User: The target is an HTH marR-type domain-containing protein.

Target sequence: MPNDMTHIDKIQALTFAIGKKMQTELLEQMQASGLTPPQFYILKILDHYGASRATQLAEKMYVKPSAITVMTDRLIDHGLVERYHDDNDRRVVVIELTKKGKATVEEAMAARNEHIAKYFSHLELQEREDLLRLFEKLETIICGKPEKKEKKEKKEKKEKN

Starting minibinder: SSEADRIVEEVAEEAVRIIRDYPDDKDAAEALYDLAATLISLARDFSAEEVKEMLKRIVQRIQEELSDMDHDKLLNRIAAFKLFVDDLLAAR

A model of the two together, with the target as the first chain:
Amino acid sequence: MPNDMTHIDKIQALTFAIGKKMQTELLEQMQASGLTPPQFYILKILDHYGASRATQLAEKMYVKPSAITVMTDRLIDHGLVERYHDDNDRRVVVIELTKKGKATVEEAMAARNEHIAKYFSHLELQEREDLLRLFEKLETIICGKPEKKEKKEKKEKKEKN
Amino acid sequence: SSEADRIVEEVAEEAVRIIRDYPDDKDAAEALYDLAATLISLARDFSAEEVKEMLKRIVQRIQEELSDMDHDKLLNRIAAFKLFVDDLLAAR
Repeated sequence: MPNDMTHIDKIQALTFAIGKKMQTELLEQMQASGLTPPQFYILKILDHYGASRATQLAEKMYVKPSAITVMTDRLIDHGLVERYHDDNDRRVVVIELTKKGKATVEEAMAARNEHIAKYFSHLELQEREDLLRLFEKLETIICGKPEKKEKKEKKEKKEKN
Repeated sequence: SSEADRIVEEVAEEAVRIIRDYPDDKDAAEALYDLAATLISLARDFSAEEVKEMLKRIVQRIQEELSDMDHDKLLNRIAAFKLFVDDLLAAR
């Protein structure tokens, strides 16, 4: 009996459900490793932007500067960040990853990649190769590749149409 | 603008309900992910910068309405919501 839902509708629903499950599981995994979501968010900001003023962190996290103080106190206690006054203005508080803090962020990101890889390991090699081939084909269709340009394309950024 | 204001009101109201009323953090995270996706869908015609401003207003509203809630639990759920919005917005 035909299903009223098209293949495209089913693919869209499955893509959303899979993404949701992966993202919520990664959040759970981070918390099991001892990092709260706000702690992880601060570490990500510092990893990406480098040493940052407490006011900049507050702006990026949409919280009051006093909340940043509390959150960073906990990170300092765990040896993940350092806090110091700016040399030119002692009212300015700067926060920076320690070596341990940077390693912790990198480990969390690597664990994310391993977690994703575990799901794909349940597919047979041919199935993974077919999936990769199909997604590469879709990327070409969606992003629009030059007819002969594929040789150095790397799968990074694609032209959007 | 009135469309942005309406989106902020609707999403903030639902976020407050989820954060306040869901007892389990896993269930709350799943509901907040759905809400983040709803925000991105409602705001599809807005720039990324405009969506970030809406998110800021939503978070401020949540903090105001739930000021009596356990602070750690509140901040944990707000940060999870922001992470989901950031990820979905980047994928847009």

All structures and binding effects here, however plausible, are predicted rather than measured. How does the binder swap L75Y fare as a first step?

Advisor: It ranks lower than the starting design. L75, on binder helix 4, rests against target M71, and with tyrosine there is no reliably placed complex. The larger ring may not fit in this setting. The start remains the current lead.

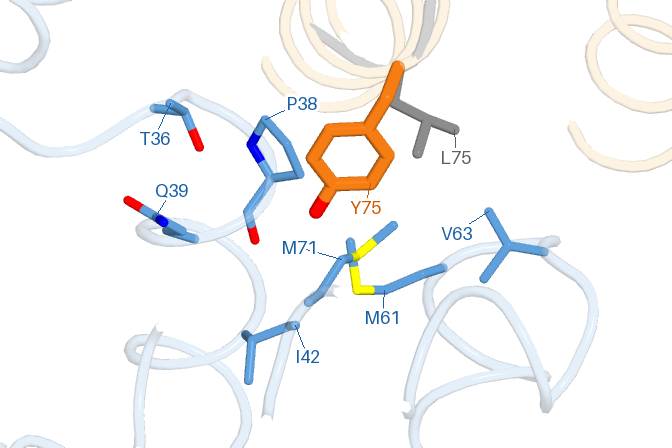
L75Y is overlaid on the earlier pose near target V63 and M71, with the old side chain gray, the new one orange and target residues blue. Dashes in these pictures mark polar contacts in a single prediction; the discussion ignores those that don't recur across predictions.

User: What about K52W?

Advisor: It is predicted to be neutral and is not kept. On helix 3, lysine and tryptophan alike only graze target Y62. Binder E30 and D34 lose packing against target T24 and K20, respectively, at no evident cost.

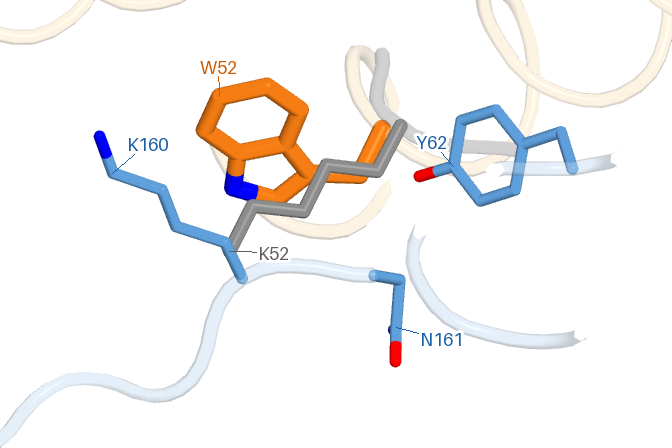
K52W is shown with target Y62.

User: And K56L with N76S?

Advisor: The pair comes out behind in the prediction. In the current lead, K56 lies against target Y62 and N76 against target P37. The variant's placement is uncertain, and neither swap can be blamed alone.

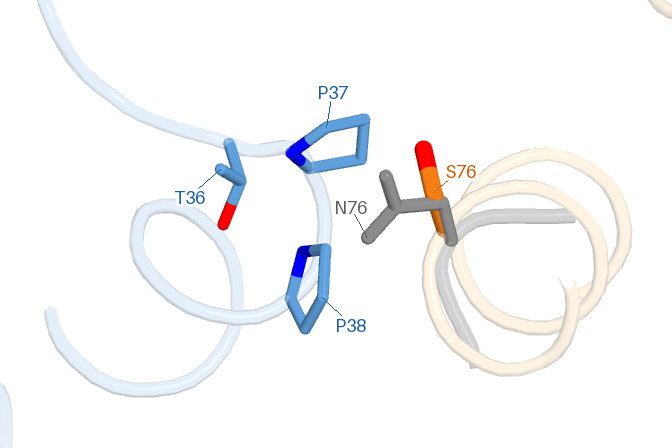
N76S is shown with target T36, P37 and P38.

User: What does D86N do?

Advisor: It is predicted to be strongly deleterious. D86, on helix 4, hydrogen-bonds to target Y41, and the variant has no dependable binding mode. Asparagine is similar in size but uncharged, which suggests that the tyrosine hydroxyl prefers a carboxylate partner.

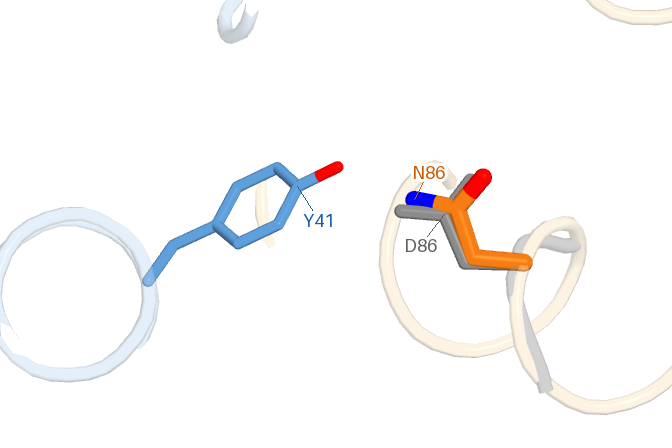
D86N is overlaid on the earlier pose beside target Y41.

User: How does K82Q compare?

Advisor: It ranks higher and becomes the current lead. K82, on helix 4, touches target Y41, M61 and Y62 and hydrogen-bonds to the K60 backbone. Glutamine keeps the Y41 contact and bonds to the M61 backbone instead. A neutral polar group may be easier to bury here than a charge.

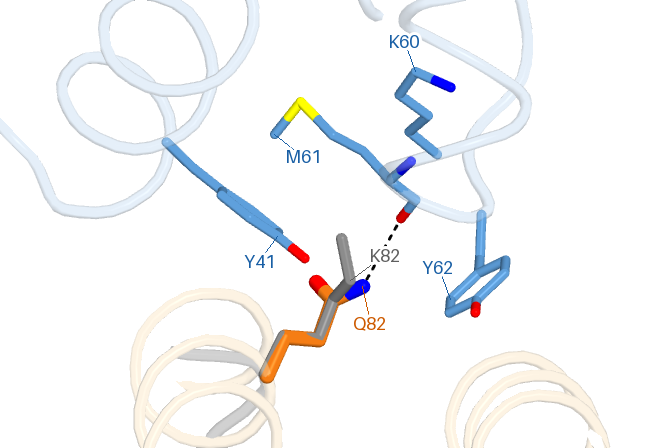
K82Q is shown with target Y41, K60, M61 and Y62.

User: What if the next step combines L55F and Q82H?

Advisor: This is predicted to be beneficial, and both swaps carry forward. F55, on helix 3, meets target Y62 as leucine does. H82 trades glutamine's backbone bond for a hydrogen bond to target Y41 and nestles against Y41, M61 and Y62. Rings plausibly suit this tyrosine-rich patch, though the credit cannot be divided.

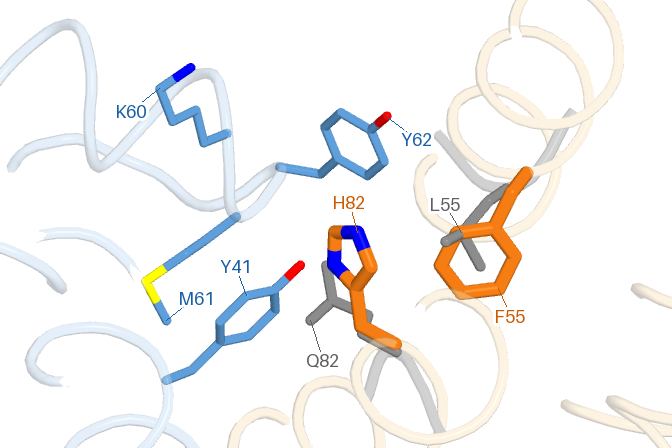
Q82H and L55F are shown with target Y41, M61 and Y62.

User: What happens with L83K?

Advisor: It ranks far below the current lead. L83, on helix 4, sits against target F40 and Y41, while the lysine variant cannot be placed with confidence. A charge is probably costly against these aromatic rings.

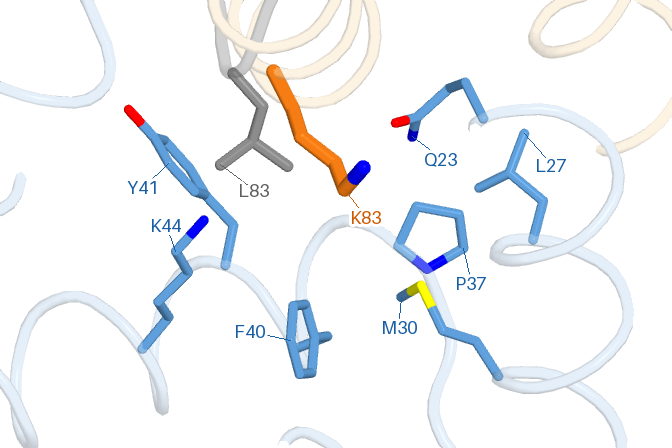
L83K is shown with target F40, Y41 and K44.

User: And D34L together with L83H?

Advisor: They come out far behind in the prediction. Leucine cannot make the salt bridge from D34, on helix 2, to target K20, and histidine is more polar than the leucine facing target F40 and Y41. Either could matter, and there is no trustworthy complex to inspect.

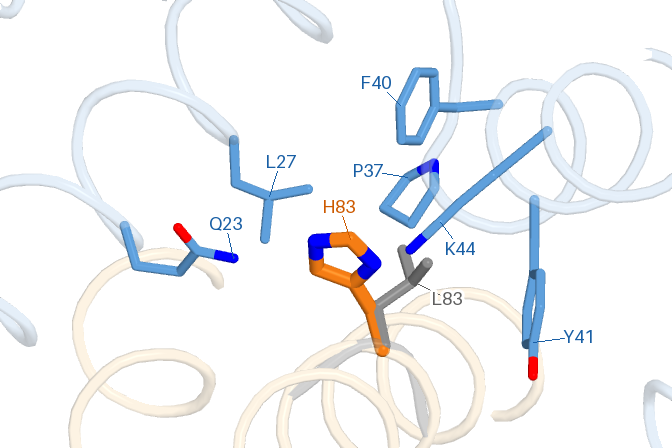
L83H is overlaid on the earlier pose near target F40 and Y41.

User: How about A79L with D87Y?

Advisor: This helix 4 pair ranks lower. L79 keeps alanine's contacts with target P37 and P38 and also reaches Y41 and M61. Y87 exchanges a salt bridge to target K44 for contact with Q23. Binder A80 gains target L27, but binder N76 leaves target P37, and binder K52 loses a backbone hydrogen bond with target Y62. Crowding or the lost polar links may outweigh the added packing.

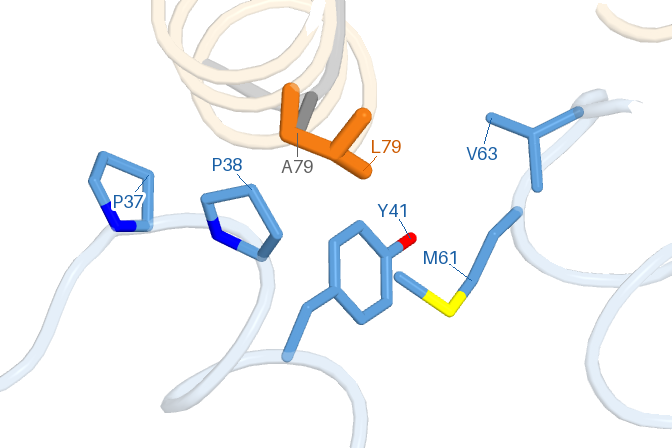
A79L is shown with target P37, P38, Y41 and M61.

User: What does L75Y do on the current lead?

Advisor: Here it is predicted to be strongly beneficial, and it is kept. L75 only skims target P38, V63 and A67 in this design, whereas tyrosine settles against V63, A67 and M71. Binder Q63 gains contact with target V63 and a hydrogen bond to the K64 backbone, and binder H71 reaches target A67. The binder's K52 backbone bond and D87 salt bridge are lost.

Only F55 and H82 distinguish this background from the start, so they may seat the binder in a way that leaves room for the ring.

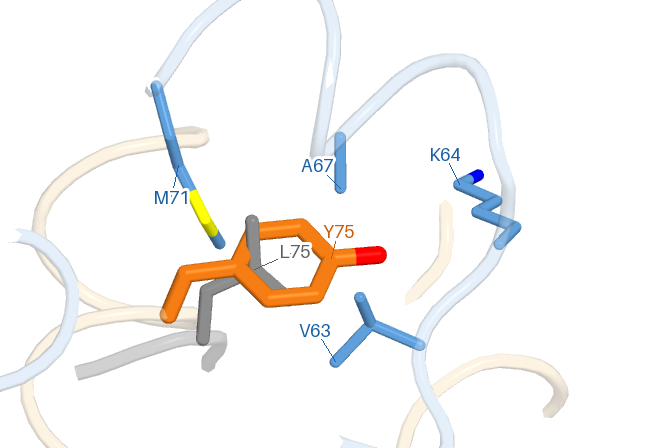
L75Y is shown with target V63, K64, A67 and M71.

User: How do V59F and N76Q fare?

Advisor: Together they rank far lower. F59 still touches target Y62, and Q76 still touches target P37. Binder A80 loses target P37, while binder D87 gains target Q23. These modest shifts do not explain so large a drop.

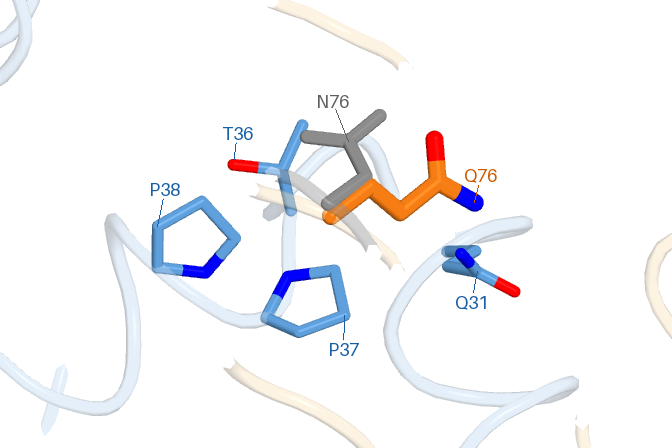
N76Q is shown with target T36, P37 and P38.

User: What about H82Q with F84I?

Advisor: The step is predicted to be strongly deleterious. In the current lead, H82 hydrogen-bonds to target Y41 and the M61 backbone, and F84 covers target Q23 and L27. Without the two rings, no convincing complex emerges. Lost packing is a plausible cause, but neither swap is isolated.

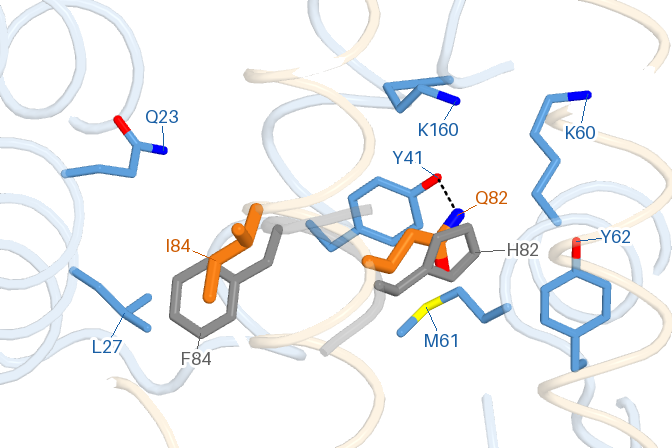
H82Q and F84I are shown with target Q23, L27, Y41 and M61.

User: And K52R plus A79G?

Advisor: They come out about level in the prediction, so the current lead stands. Arginine, like lysine, just brushes target Y62. Glycine loosens contact with target P37 and P38, and H82 loses its bond to the target M61 backbone. Binder L83 picks up target P37, perhaps compensating.

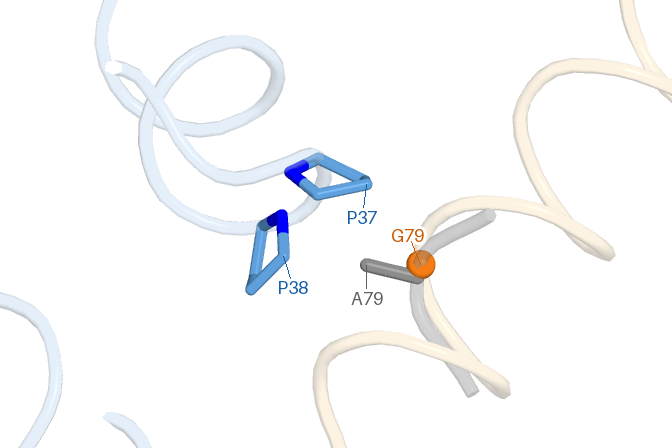
A79G is shown with target P37 and P38.

User: What is the effect of H71F?

Advisor: It is predicted to be neutral and is not adopted. H71, on helix 4, lies against target A67 and V70. Phenylalanine keeps both and adds target M71, so either ring seems adequate for this nonpolar patch.

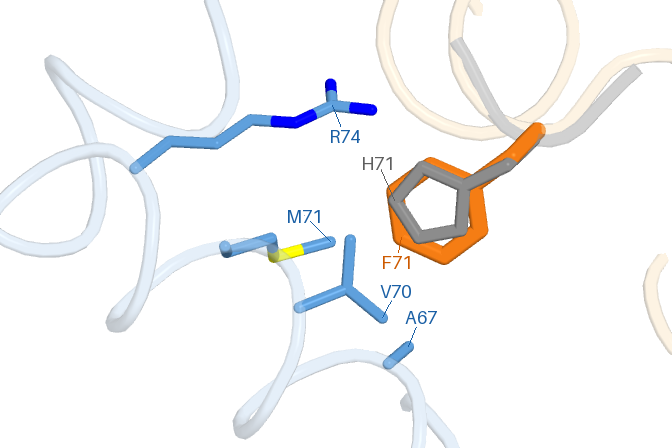
H71F is shown with target A67, V70 and M71.

User: How does D72K do?

Advisor: It comes out behind in the prediction. D72, on helix 4, forms a salt bridge with target R74, while lysine finds no lasting partner. Reversing the charge probably turns attraction into repulsion.

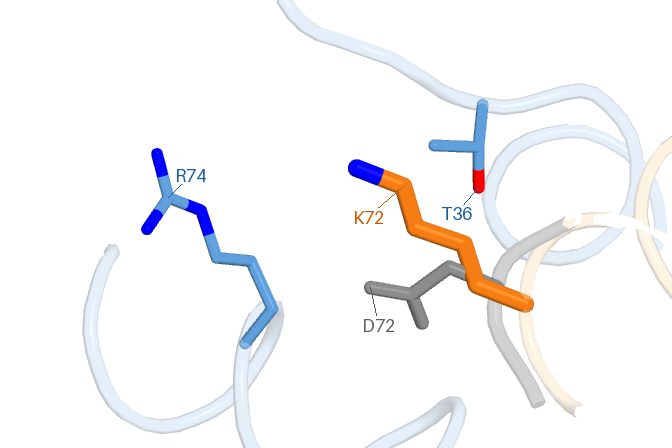
D72K is shown with target T36 and R74.

User: And Q63V?

Advisor: It ranks much lower. From helix 3, Q63 hydrogen-bonds to the backbone of target Y62 and K64 and leans on V63 between them. Valine, short and nonpolar, makes no stable contact. Binder H71 also loses target A67 and V70, and Y75 loses A67, suggesting that glutamine's hold on the loop positions the neighboring helix.

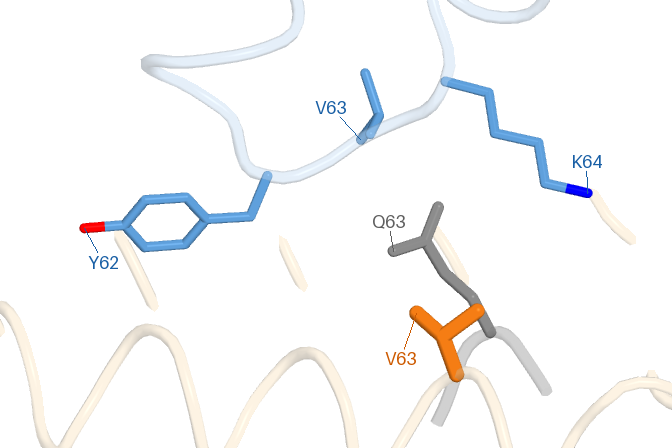
Q63V is shown with target Y62, V63 and K64.

User: What about A79Y with H82K?

Advisor: The pair is predicted to be strongly deleterious. Y79 keeps target P37 and P38, adds Y41 and M61, and bonds to the M61 backbone. K82 retains target Y41 and Y62 but loses histidine's hold on M61. Binder Q63 loses its bond to target K64, and binder A80 leaves target P37. The bulky tyrosine may displace its neighbors, though the returning lysine could also contribute.

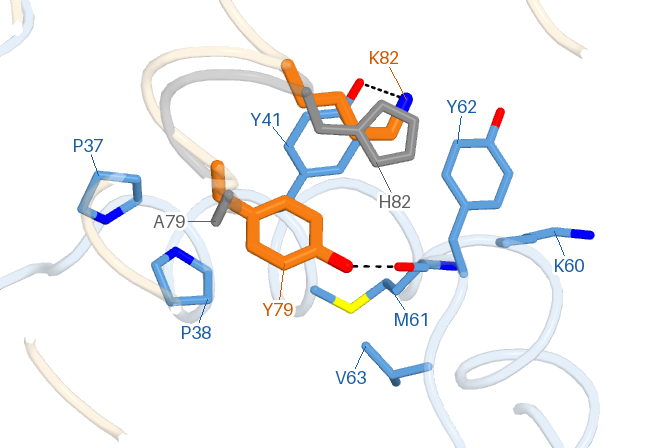
A79Y and H82K are shown with target P37, P38, Y41, M61 and Y62.

User: Which design is best overall, and what does this target want?

Advisor: The best carries L55F, L75Y and K82H relative to the start, and comes out far ahead of it, with a confidently predicted interface.

Its sequence is: SSEADRIVEEVAEEAVRIIRDYPDDKDAAEALYDLAATLISLARDFSAEEVKEMFKRIVQRIQEELSDMDHDKLYNRIAAFHLFVDDLLAAR

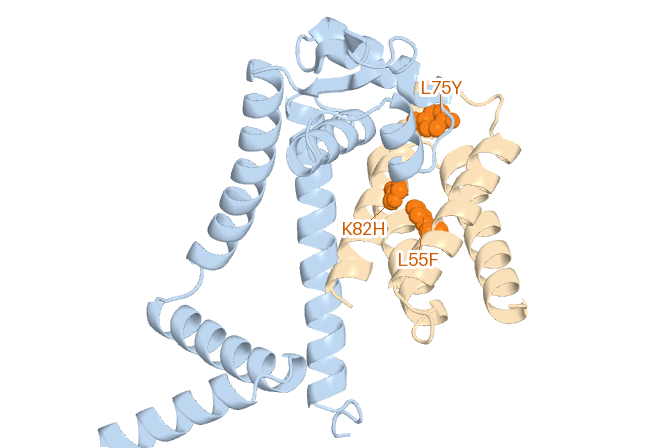
The whole complex shows the target in pale blue and the binder in pale orange, with L55F, L75Y and K82H as orange spheres.

The predictions favor a binder that grips target Y41 and the loop around Y62. They prefer a carboxylate at binder position 86 and a hydrophobic residue at 83 against Y41, and glutamine at 63 to bond with the loop backbone. At 82, glutamine outranks lysine, and histidine paired with F55 ranks higher still. With that pair present, tyrosine at 75 is favored against target V63, A67 and M71. An acid at 72 suits target R74.

On helix 2, binder Y33 and A37 cover target F16, while binder D34 and K26 pair with target K20 and E28, though none is varied alone. Binder positions 52 and 71 appear tolerant.

The predictions disfavor lysine at 72 or 83, asparagine at 86 and valine at 63. They also lean against extra bulk at 59, 76 and 79, although that evidence comes only from paired swaps.